Scientist: This site poses a mixed chemical problem. A binder has to cover a greasy patch of methionine, leucine, isoleucine and alanine on the target, and also satisfy the exposed backbone and charged side chains around it. The target is the phosphocarrier protein NPr from Bacteria, and the binder is a 90-residue helical minibinder.

Target sequence: MSESVTRHFEIVNEKGLHARASAKFVEVVEAFDASAEVSRDGMSTGGDSIMGLLMLAAGKGSSIEVETSGPDAVALADALEKLVADRFGEDM
Starting binder sequence: DDDDDEAFFFSFRRRARYAKSRRGQYRALEALLERLEERYGDRNRRAARRLDRLVRQVRRARRRLPRKHFRRKLVKLLEKLEEIMEAYRQ

Predicted complex (target, then binder):
Amino acid sequence: MSESVTRHFEIVNEKGLHARASAKFVEVVEAFDASAEVSRDGMSTGGDSIMGLLMLAAGKGSSIEVETSGPDAVALADALEKLVADRFGEDM
Amino acid sequence: DDDDDEAFFFSFRRRARYAKSRRGQYRALEALLERLEERYGDRNRRAARRLDRLVRQVRRARRRLPRKHFRRKLVKLLEKLEEIMEAYRQ
């Protein structure tokens, strides 16, 4: 099954895609029967790697491109969009 | 400076492109810390000592490869690194 969804998310929390945010991102990815490829400024990583996400260095105000694929591709994209928009559950 | 740091992290990421597995992520963190210690060690002795202690913690964790709690332990080590880098910036 070759289902794929691509979305762009703006990073809106103060610390950006730091260690805890990256871990929450991975946790969401692992909850679905899908995978994610995350890109910024020509570099990409799997959405299942905390170190990979951290190394994208996506700070507040930057944009990441997220491509989800698999049976739950749309549901995962929706969950990740909500997670990012909700500042990874951080107050600021 | 900040431009040099951006180039440094970009170069490091290319070397650590296989950091998807549990073992690979700890190995990538160890490599990053060793490079940071080398890069900043002579310029800030307090930061260098904290980085050295963290490197030893990561090496111990990597030898044990804790399947249970892998993410939590990795995040705690990364948070310590973030604290060191924040203090160094001050």
């Amino acid at each position: 099954m070759s289902e794929s969804v691509t979305r762009h998310f703006e990073i809106v929390n103060e610390k950006g895609l730091h260690a805890r945010a990256s871990a929450k991102f991975v946790e969401v990815v692992e909850a679905f029967d899908a995978s994610a490829e995350v890109s910024r400024d020509g570099m990409s990583t799997g959405g299942d790697s905390i170190m990979g996400l951290l190394m994208l260095a996506a700070g507040k105000g930057s944009s990441i491109e997220v491509e989800t694929s698999g049976p739950d591709a749309v549901a995962l994209a929706d969950a990740l969009e909500k997670l990012v928009a909700d500042r990874f559950g951080e107050d600021m | 400076d900040d431009d040099d740091d951006e180039a440094f992290f970009f170069s490091f990421r290319r070397r650590a492109r296989y950091a998807k597995s549990r073992r690979g992520q700890y190995r990538a963190l160890e490599a990053l810390l060793e490079r940071l210690e080398e890069r900043y060690g002579d310029r800030n002795r307090r930061a260098a000592r904290r980085l050295d202690r963290l490197v030893r913690q990561v090496r111990r964790a990597r030898r044990r490869l804790p399947r249970k709690h892998f993410r939590r332990k990795l995040v705690k080590l990364l948070e310590k690194l973030e604290e060191i880098m924040e203090a160094y910036r001050q």

Colleague: One caution applies throughout: the structures are models, and whether each change helps or hurts binding is a computed call that no experiment has checked.

Scientist: Trial 1 pairs Leu29Phe with Glu82Leu. Keep or toss, binding-wise?

Colleague: Toss; binding is predicted to worsen by a large margin, so the start remains the running best. There, Leu29 on helix 2 lies against the target's Met51, and the side chain of Glu82 on helix 4 hydrogen-bonds to the backbone of the target's Ala19. The variant has no reliable docked model, so its new contacts can't be read. Leucine can't make Glu82's hydrogen bond, which may be part of the loss, but the two substitutions aren't separated.

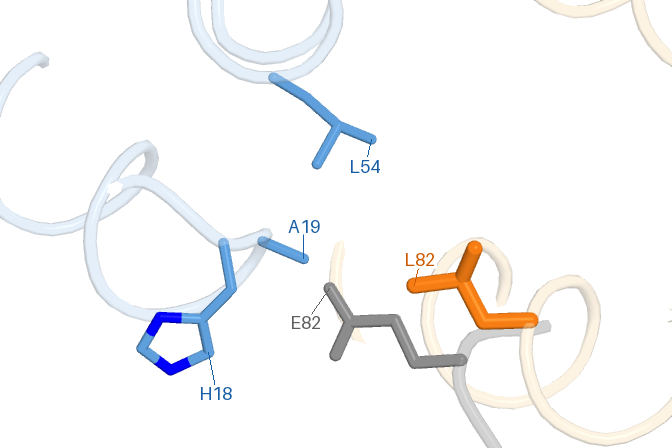
Close-up of Glu82Leu, with the old side chain in gray, the new one in orange and the target's His18, Ala19 and Leu54 in blue. Throughout, dashed lines are the polar contacts of just the one model drawn; the text counts only contacts that most of the models share.

Scientist: Trial 2 is Leu78Phe with Glu79Lys. Is binding impaired?

Colleague: Yes, badly impaired, according to the prediction; the running best is unchanged. Both residues sit on helix 4. Leu78 nestles among the target's Ala19, Met51 and Leu54, while Glu79 forms a salt bridge with the target's Arg20. Again the model finds no dependable pose. Lysine would put positive charge near Arg20, a likely contributor, though Phe78 could equally be at fault.

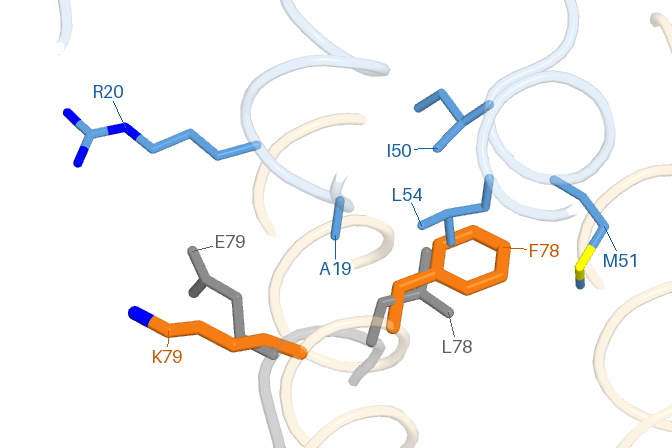
Close-up of Leu78Phe and Glu79Lys beside the target's Ala19, Arg20, Ile50, Met51 and Leu54.

Scientist: Could Phe9Leu with Leu74Val, trial 3, boost the binder's affinity for the target?

Colleague: No, it's predicted to reduce binding, and by a lot. The start stays in place. Phe9 on helix 1 only grazes the target's Met55, whereas Leu74 on helix 4 rests on the target's Ile50. Valine is smaller and may cover Ile50 less well, but without a trustworthy pose that remains a guess.

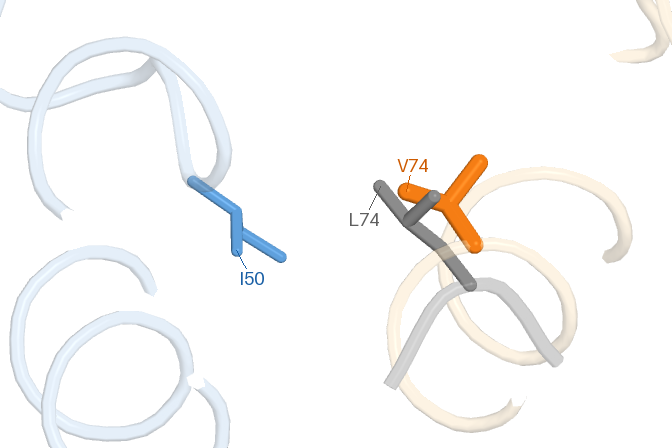
Close-up of Leu74Val beside the target's Ile50.

Scientist: I only have budget for variants that improve binding. Does trial 4, Val75Asn with Glu82Ser, qualify?

Colleague: It doesn't; predicted binding drops sharply, and the running best stands. Val75 on helix 4 lightly touches the target's Ala19, Arg20, Ala23 and Ile50, and the side chain of Glu82 holds the backbone of Ala19. The variant's interface isn't resolved. One plausible reason is that polar asparagine suits a largely apolar spot poorly; the shorter Ser82 may also matter.

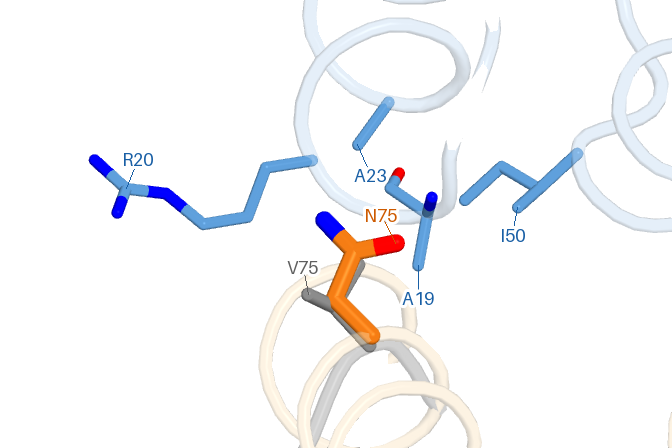
Close-up of Val75Asn, laid onto the earlier design's pose, with the target's Ala19, Arg20, Ala23 and Ile50.

Scientist: Trial 5 is Asp5Glu with Ala28Met. Is it predicted to improve on the running best?

Colleague: No, roughly equal, so it isn't carried forward. Asp5 on helix 1 has no steady target contact, before or after. On helix 2, Ala28 merely brushes the target's Met51, while Met28 presses firmly against it. In the same model, the binder's Arg13 comes close to the target's Arg40, which has the same charge. That may offset the extra contact.

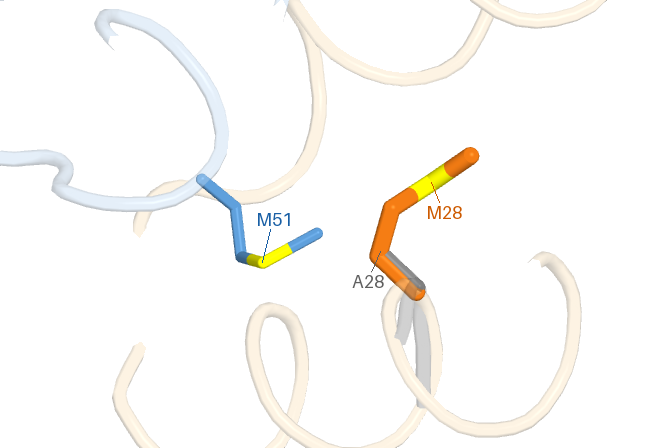
Close-up of Ala28Met beside the target's Met51.

Scientist: In which direction does trial 6, Asp1Ser with Leu74Phe, push binding?

Colleague: Upward, by prediction, and this pair becomes the running best. Residue 1, in a loop, touches nothing on the target either way. Phe74 keeps Leu74's contact with the target's Ile50 and adds Met51, though Leu78 gives up its own contact with Met51. A larger aromatic side chain probably covers this apolar surface better.

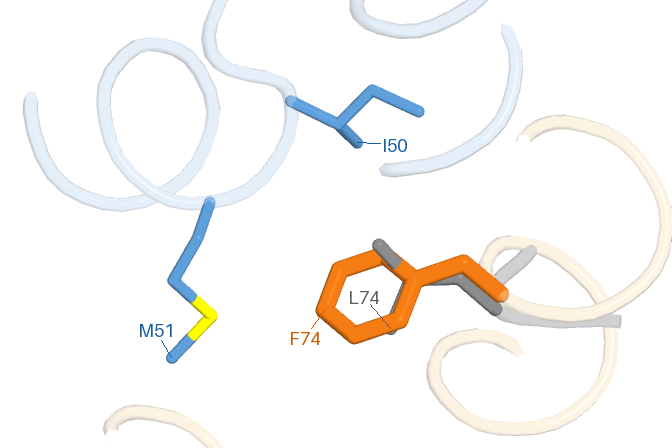
Close-up of Leu74Phe beside the target's Ile50 and Met51.

Scientist: Trial 7 is Arg17Lys with Arg67Gln. Keep or toss?

Colleague: Either; binding is predicted to be unaffected, and the running best stays. At position 17 on helix 1, the binder's backbone hydrogen-bonds to the target's Thr45. With lysine that bond is gone, leaving light touches on Ser44 and Thr45. Residue 67, in a loop, has no steady contact in either version. The lost bond apparently costs little.

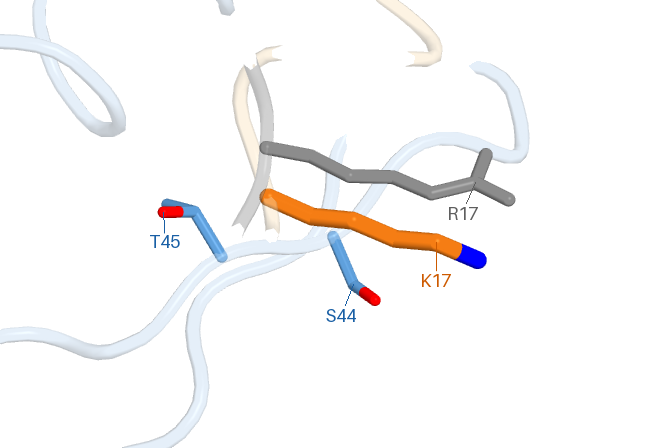
Close-up of Arg17Lys beside the target's Ser44 and Thr45.

Scientist: Is binding impaired by Arg13Ala with Leu32Ser, trial 8?

Colleague: Yes, plainly impaired in the prediction, so neither substitution is kept. Arg13 on helix 1 lies along the target's Met43, Met55 and Leu56, and its side chain hydrogen-bonds to the backbone of Met55, despite sitting near Arg40. Ala13 retains only Met55. On helix 2, Leu32 covers Met55, while Ser32 just skims Met51. Both changes shed apolar contact, the likely reason, but their shares are unknown.

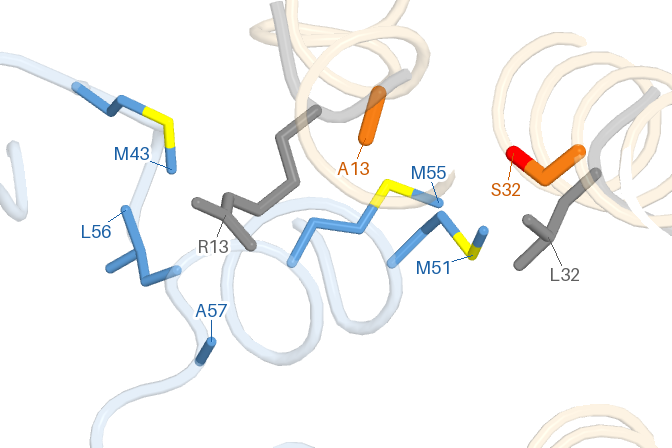
Close-up of Arg13Ala and Leu32Ser beside the target's Met43, Met51, Met55, Leu56 and Ala57.

Scientist: Could Gln25Asn with Phe74Met, trial 9, boost affinity?

Colleague: No, the prediction is a plain loss of binding, and the running best holds. Gln25 on helix 2 hydrogen-bonds through its side chain to the backbone of the target's Ile50 and Met51, and lies against Ser49 and Met51. Asn25 keeps the hydrogen bonds but loses Ser49. Met74 still covers Ile50 and Met51, without an aromatic ring. Elsewhere, Glu82 loses its hydrogen bond to the backbone of Ala19. Any of these could contribute.

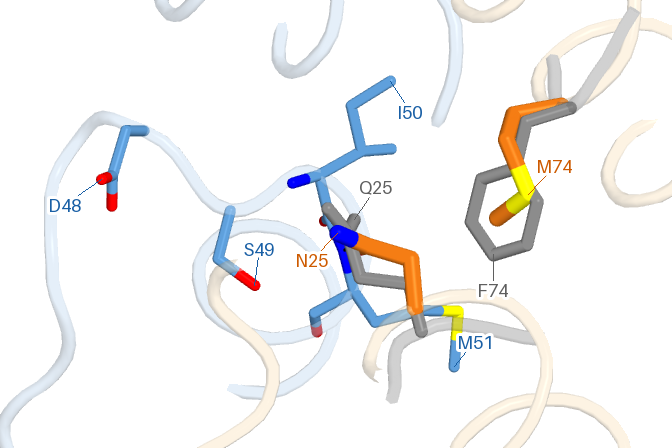
Close-up of Gln25Asn and Phe74Met beside the target's Asp48, Ser49, Ile50 and Met51.

Scientist: Does trial 10, Arg71Asn with Glu79Trp, qualify for my budget?

Colleague: It doesn't; predicted binding falls steeply, and both are dropped. Arg71 on helix 4 forms a salt bridge with the target's Glu30 and lies along Val26, Glu27 and Ile50. Asn71 keeps Ile50 and a hydrogen bond to Glu30, but not the charge pairing or the longer reach. Trp79 gains contact with Arg20, evidently not enough to compensate. Losing arginine's charge and length is the likelier cause, though not an isolated one.

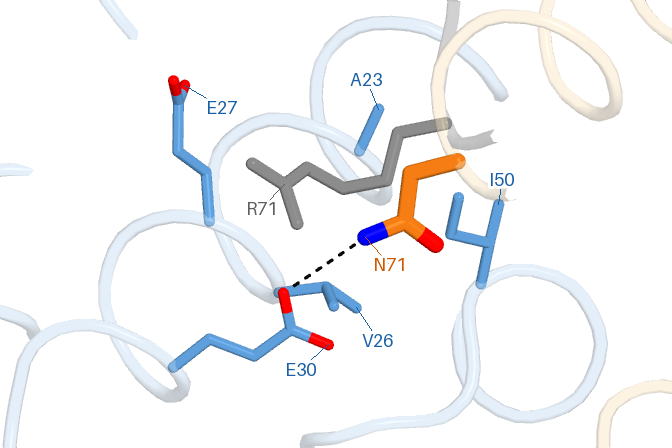
Close-up of Arg71Asn beside the target's Ala23, Val26, Glu27, Glu30 and Ile50.

Scientist: Trial 11 is Arg14Ile with Ala16Ser. Is it an improvement on the running best?

Colleague: No, it's predicted to be roughly equal, and the running best stays. Both residues are on helix 1. Arg14 grazes the target's Met43 and Ala16 sits on Met55; their replacements make no steady contact. Phe12 also loses Met51. The contacts alone would suggest a loss, so they don't explain the flat result.

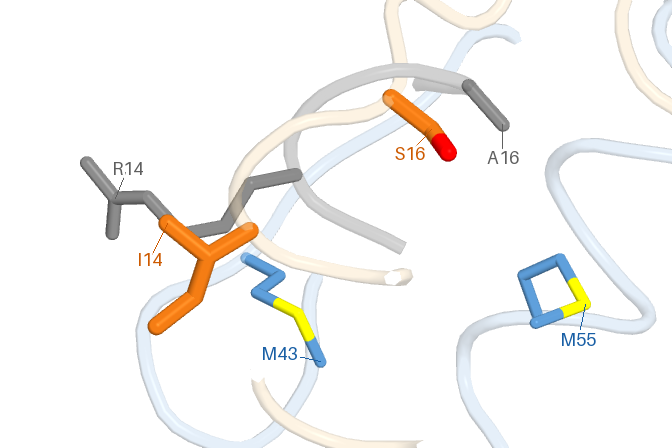
Close-up of Ala16Ser and Arg14Ile beside the target's Met43 and Met55.

Scientist: In which direction does trial 12, Ala28Ser with Leu78Arg, push binding?

Colleague: Downward, and far, in the prediction; the running best is untouched. Ala28 rests on the target's Met51, and Leu78 on Ala19 and Leu54. The variant yields no settled pose. Placing a charged arginine where leucine meets apolar residues is a plausible cause, but Ser28 comes along with it.

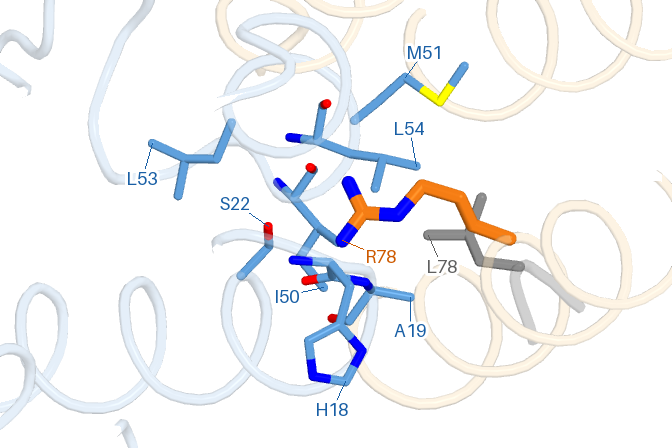
Close-up of Leu78Arg, laid onto the earlier design's pose, with the target's His18, Ala19, Ser22, Ile50, Met51, Leu53 and Leu54.

Scientist: Trial 13 is Arg13Met with Val75Arg. Keep or toss?

Colleague: Toss; binding is predicted to worsen greatly. Met13 could still offer apolar surface to Met43 and Met55, but not Arg13's side-chain hydrogen bond to the backbone of Met55. Val75 sits against the target's Ala23, and arginine brings charge and bulk there. Either may be responsible, and the model gives no firm pose to decide between them.

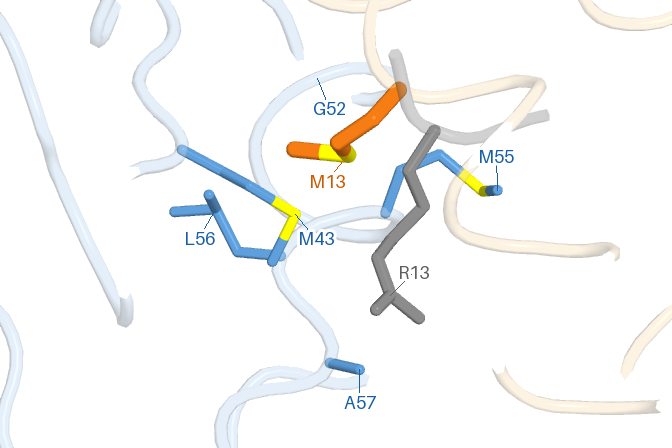
Close-up of Arg13Met beside the target's Met43, Gly52, Met55, Leu56 and Ala57.

Scientist: Is binding impaired by Gly24Ala with Asp42Arg, trial 14?

Colleague: No, it's preserved, by prediction, but with no gain the running best stays. Both positions are on helix 2 and neither has a steady target contact in either version, which fits the flat result. Leu29 does lose its contact with Met51 in this model, at no apparent cost.

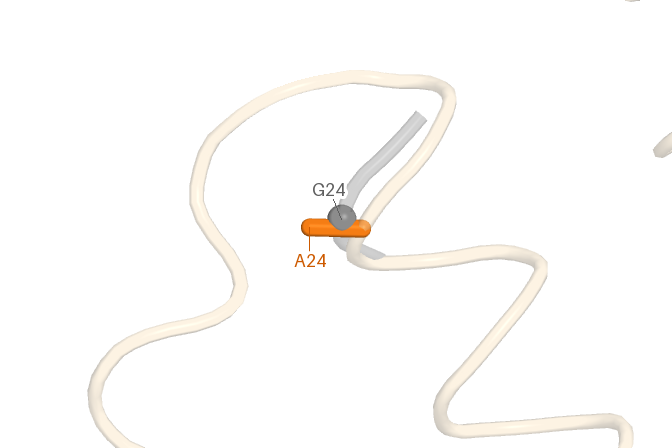
Close-up of Gly24Ala, with no target residue close enough to be drawn.

Scientist: Could Arg71Met with Val75Tyr, trial 15, boost affinity?

Colleague: No, it's expected to weaken binding severely, so the running best survives. Met71 can't form Arg71's salt bridge with Glu30, and Tyr75 is much larger than the valine that meets Ala23. The lost charge pairing is a reasonable suspect, but the pose is unresolved and the two changes are entangled.

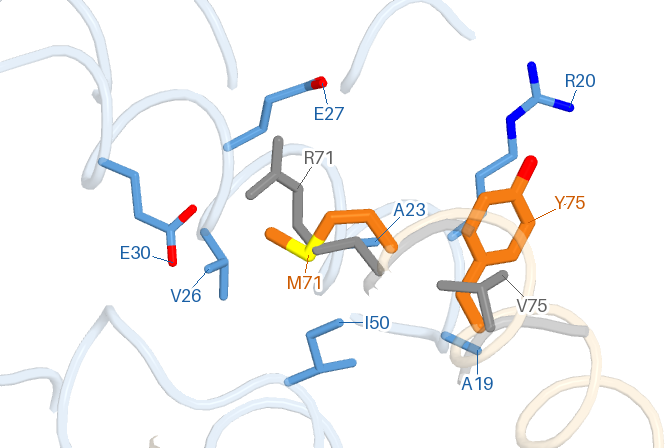
Close-up of Arg71Met and Val75Tyr beside the target's Ala19, Arg20, Ala23, Val26, Glu27, Glu30 and Ile50.

Scientist: Does trial 16, Arg17Lys with Ala28Thr, qualify?

Colleague: It qualifies; binding is predicted to go up, and the pair becomes the running best. Lys17 again loses the backbone hydrogen bond to Thr45 and only skims Ser44. Thr28 touches Met55 as well as Met51, and the binder's Ala19 gains Met51, while Phe12 loses it. Since Arg17Lys was flat alongside Arg67Gln, Thr28 is the likelier source of the gain, though no trial tests it alone.

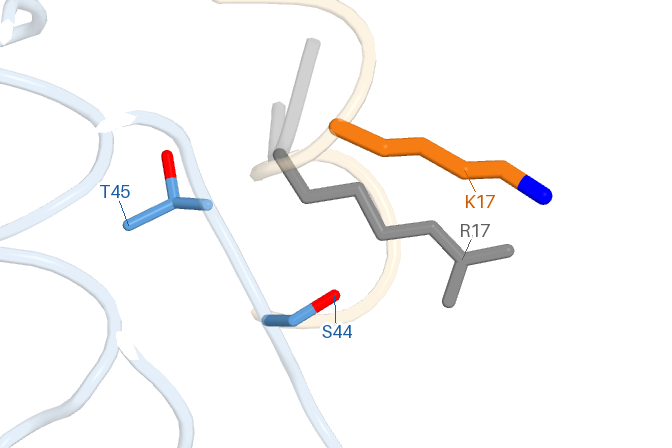
Close-up of Arg17Lys beside the target's Ser44 and Thr45.

Scientist: So which design is the overall best?

Colleague: The one from trial 16, predicted to bind better than the start. It carries Asp1Ser, Arg17Lys, Ala28Thr and Leu74Phe.

Final binder sequence: SDDDDEAFFFSFRRRAKYAKSRRGQYRTLEALLERLEERYGDRNRRAARRLDRLVRQVRRARRRLPRKHFRRKFVKLLEKLEEIMEAYRQ

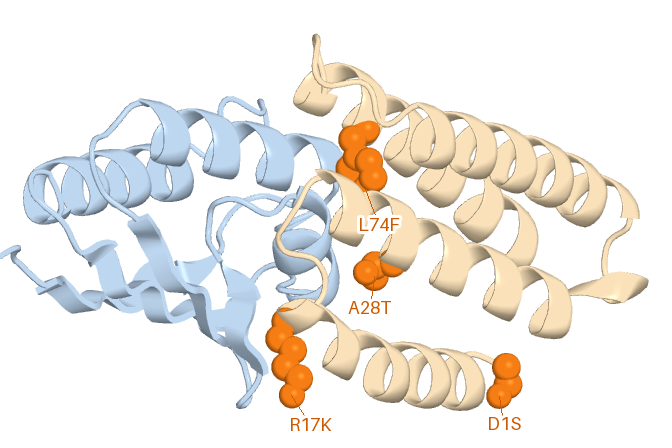
The whole final complex, with the target in pale blue, the binder in pale orange and the side chains that differ from the start as orange spheres.

Scientist: What does this target want from a binder?

Colleague: The predictions favor apolar side chains over the Ile50, Met51 and Met55 patch. Position 74 does best with phenylalanine; the variants with valine or methionine there are predicted to do worse. Position 28 favors threonine, while methionine brings no gain. Leu78 and Val75 are best left alone: every variant changing either one loses heavily in the predictions, whether the newcomer is polar, charged or aromatic.

Around that patch, specific polar groups matter. Position 71 wants arginine, for Glu30 and the surface beside it. Gln25 and Arg13 reach target backbone, as does Glu82 at Ala19, and every variant altering them is predicted to do worse. Avoid giving up those groups, and be wary of positive charge facing Arg20. Because substitutions came in pairs, these are leanings, not proofs. Positions without steady target contact, such as 5, 24, 42 and 67, appear tolerant of the changes tried.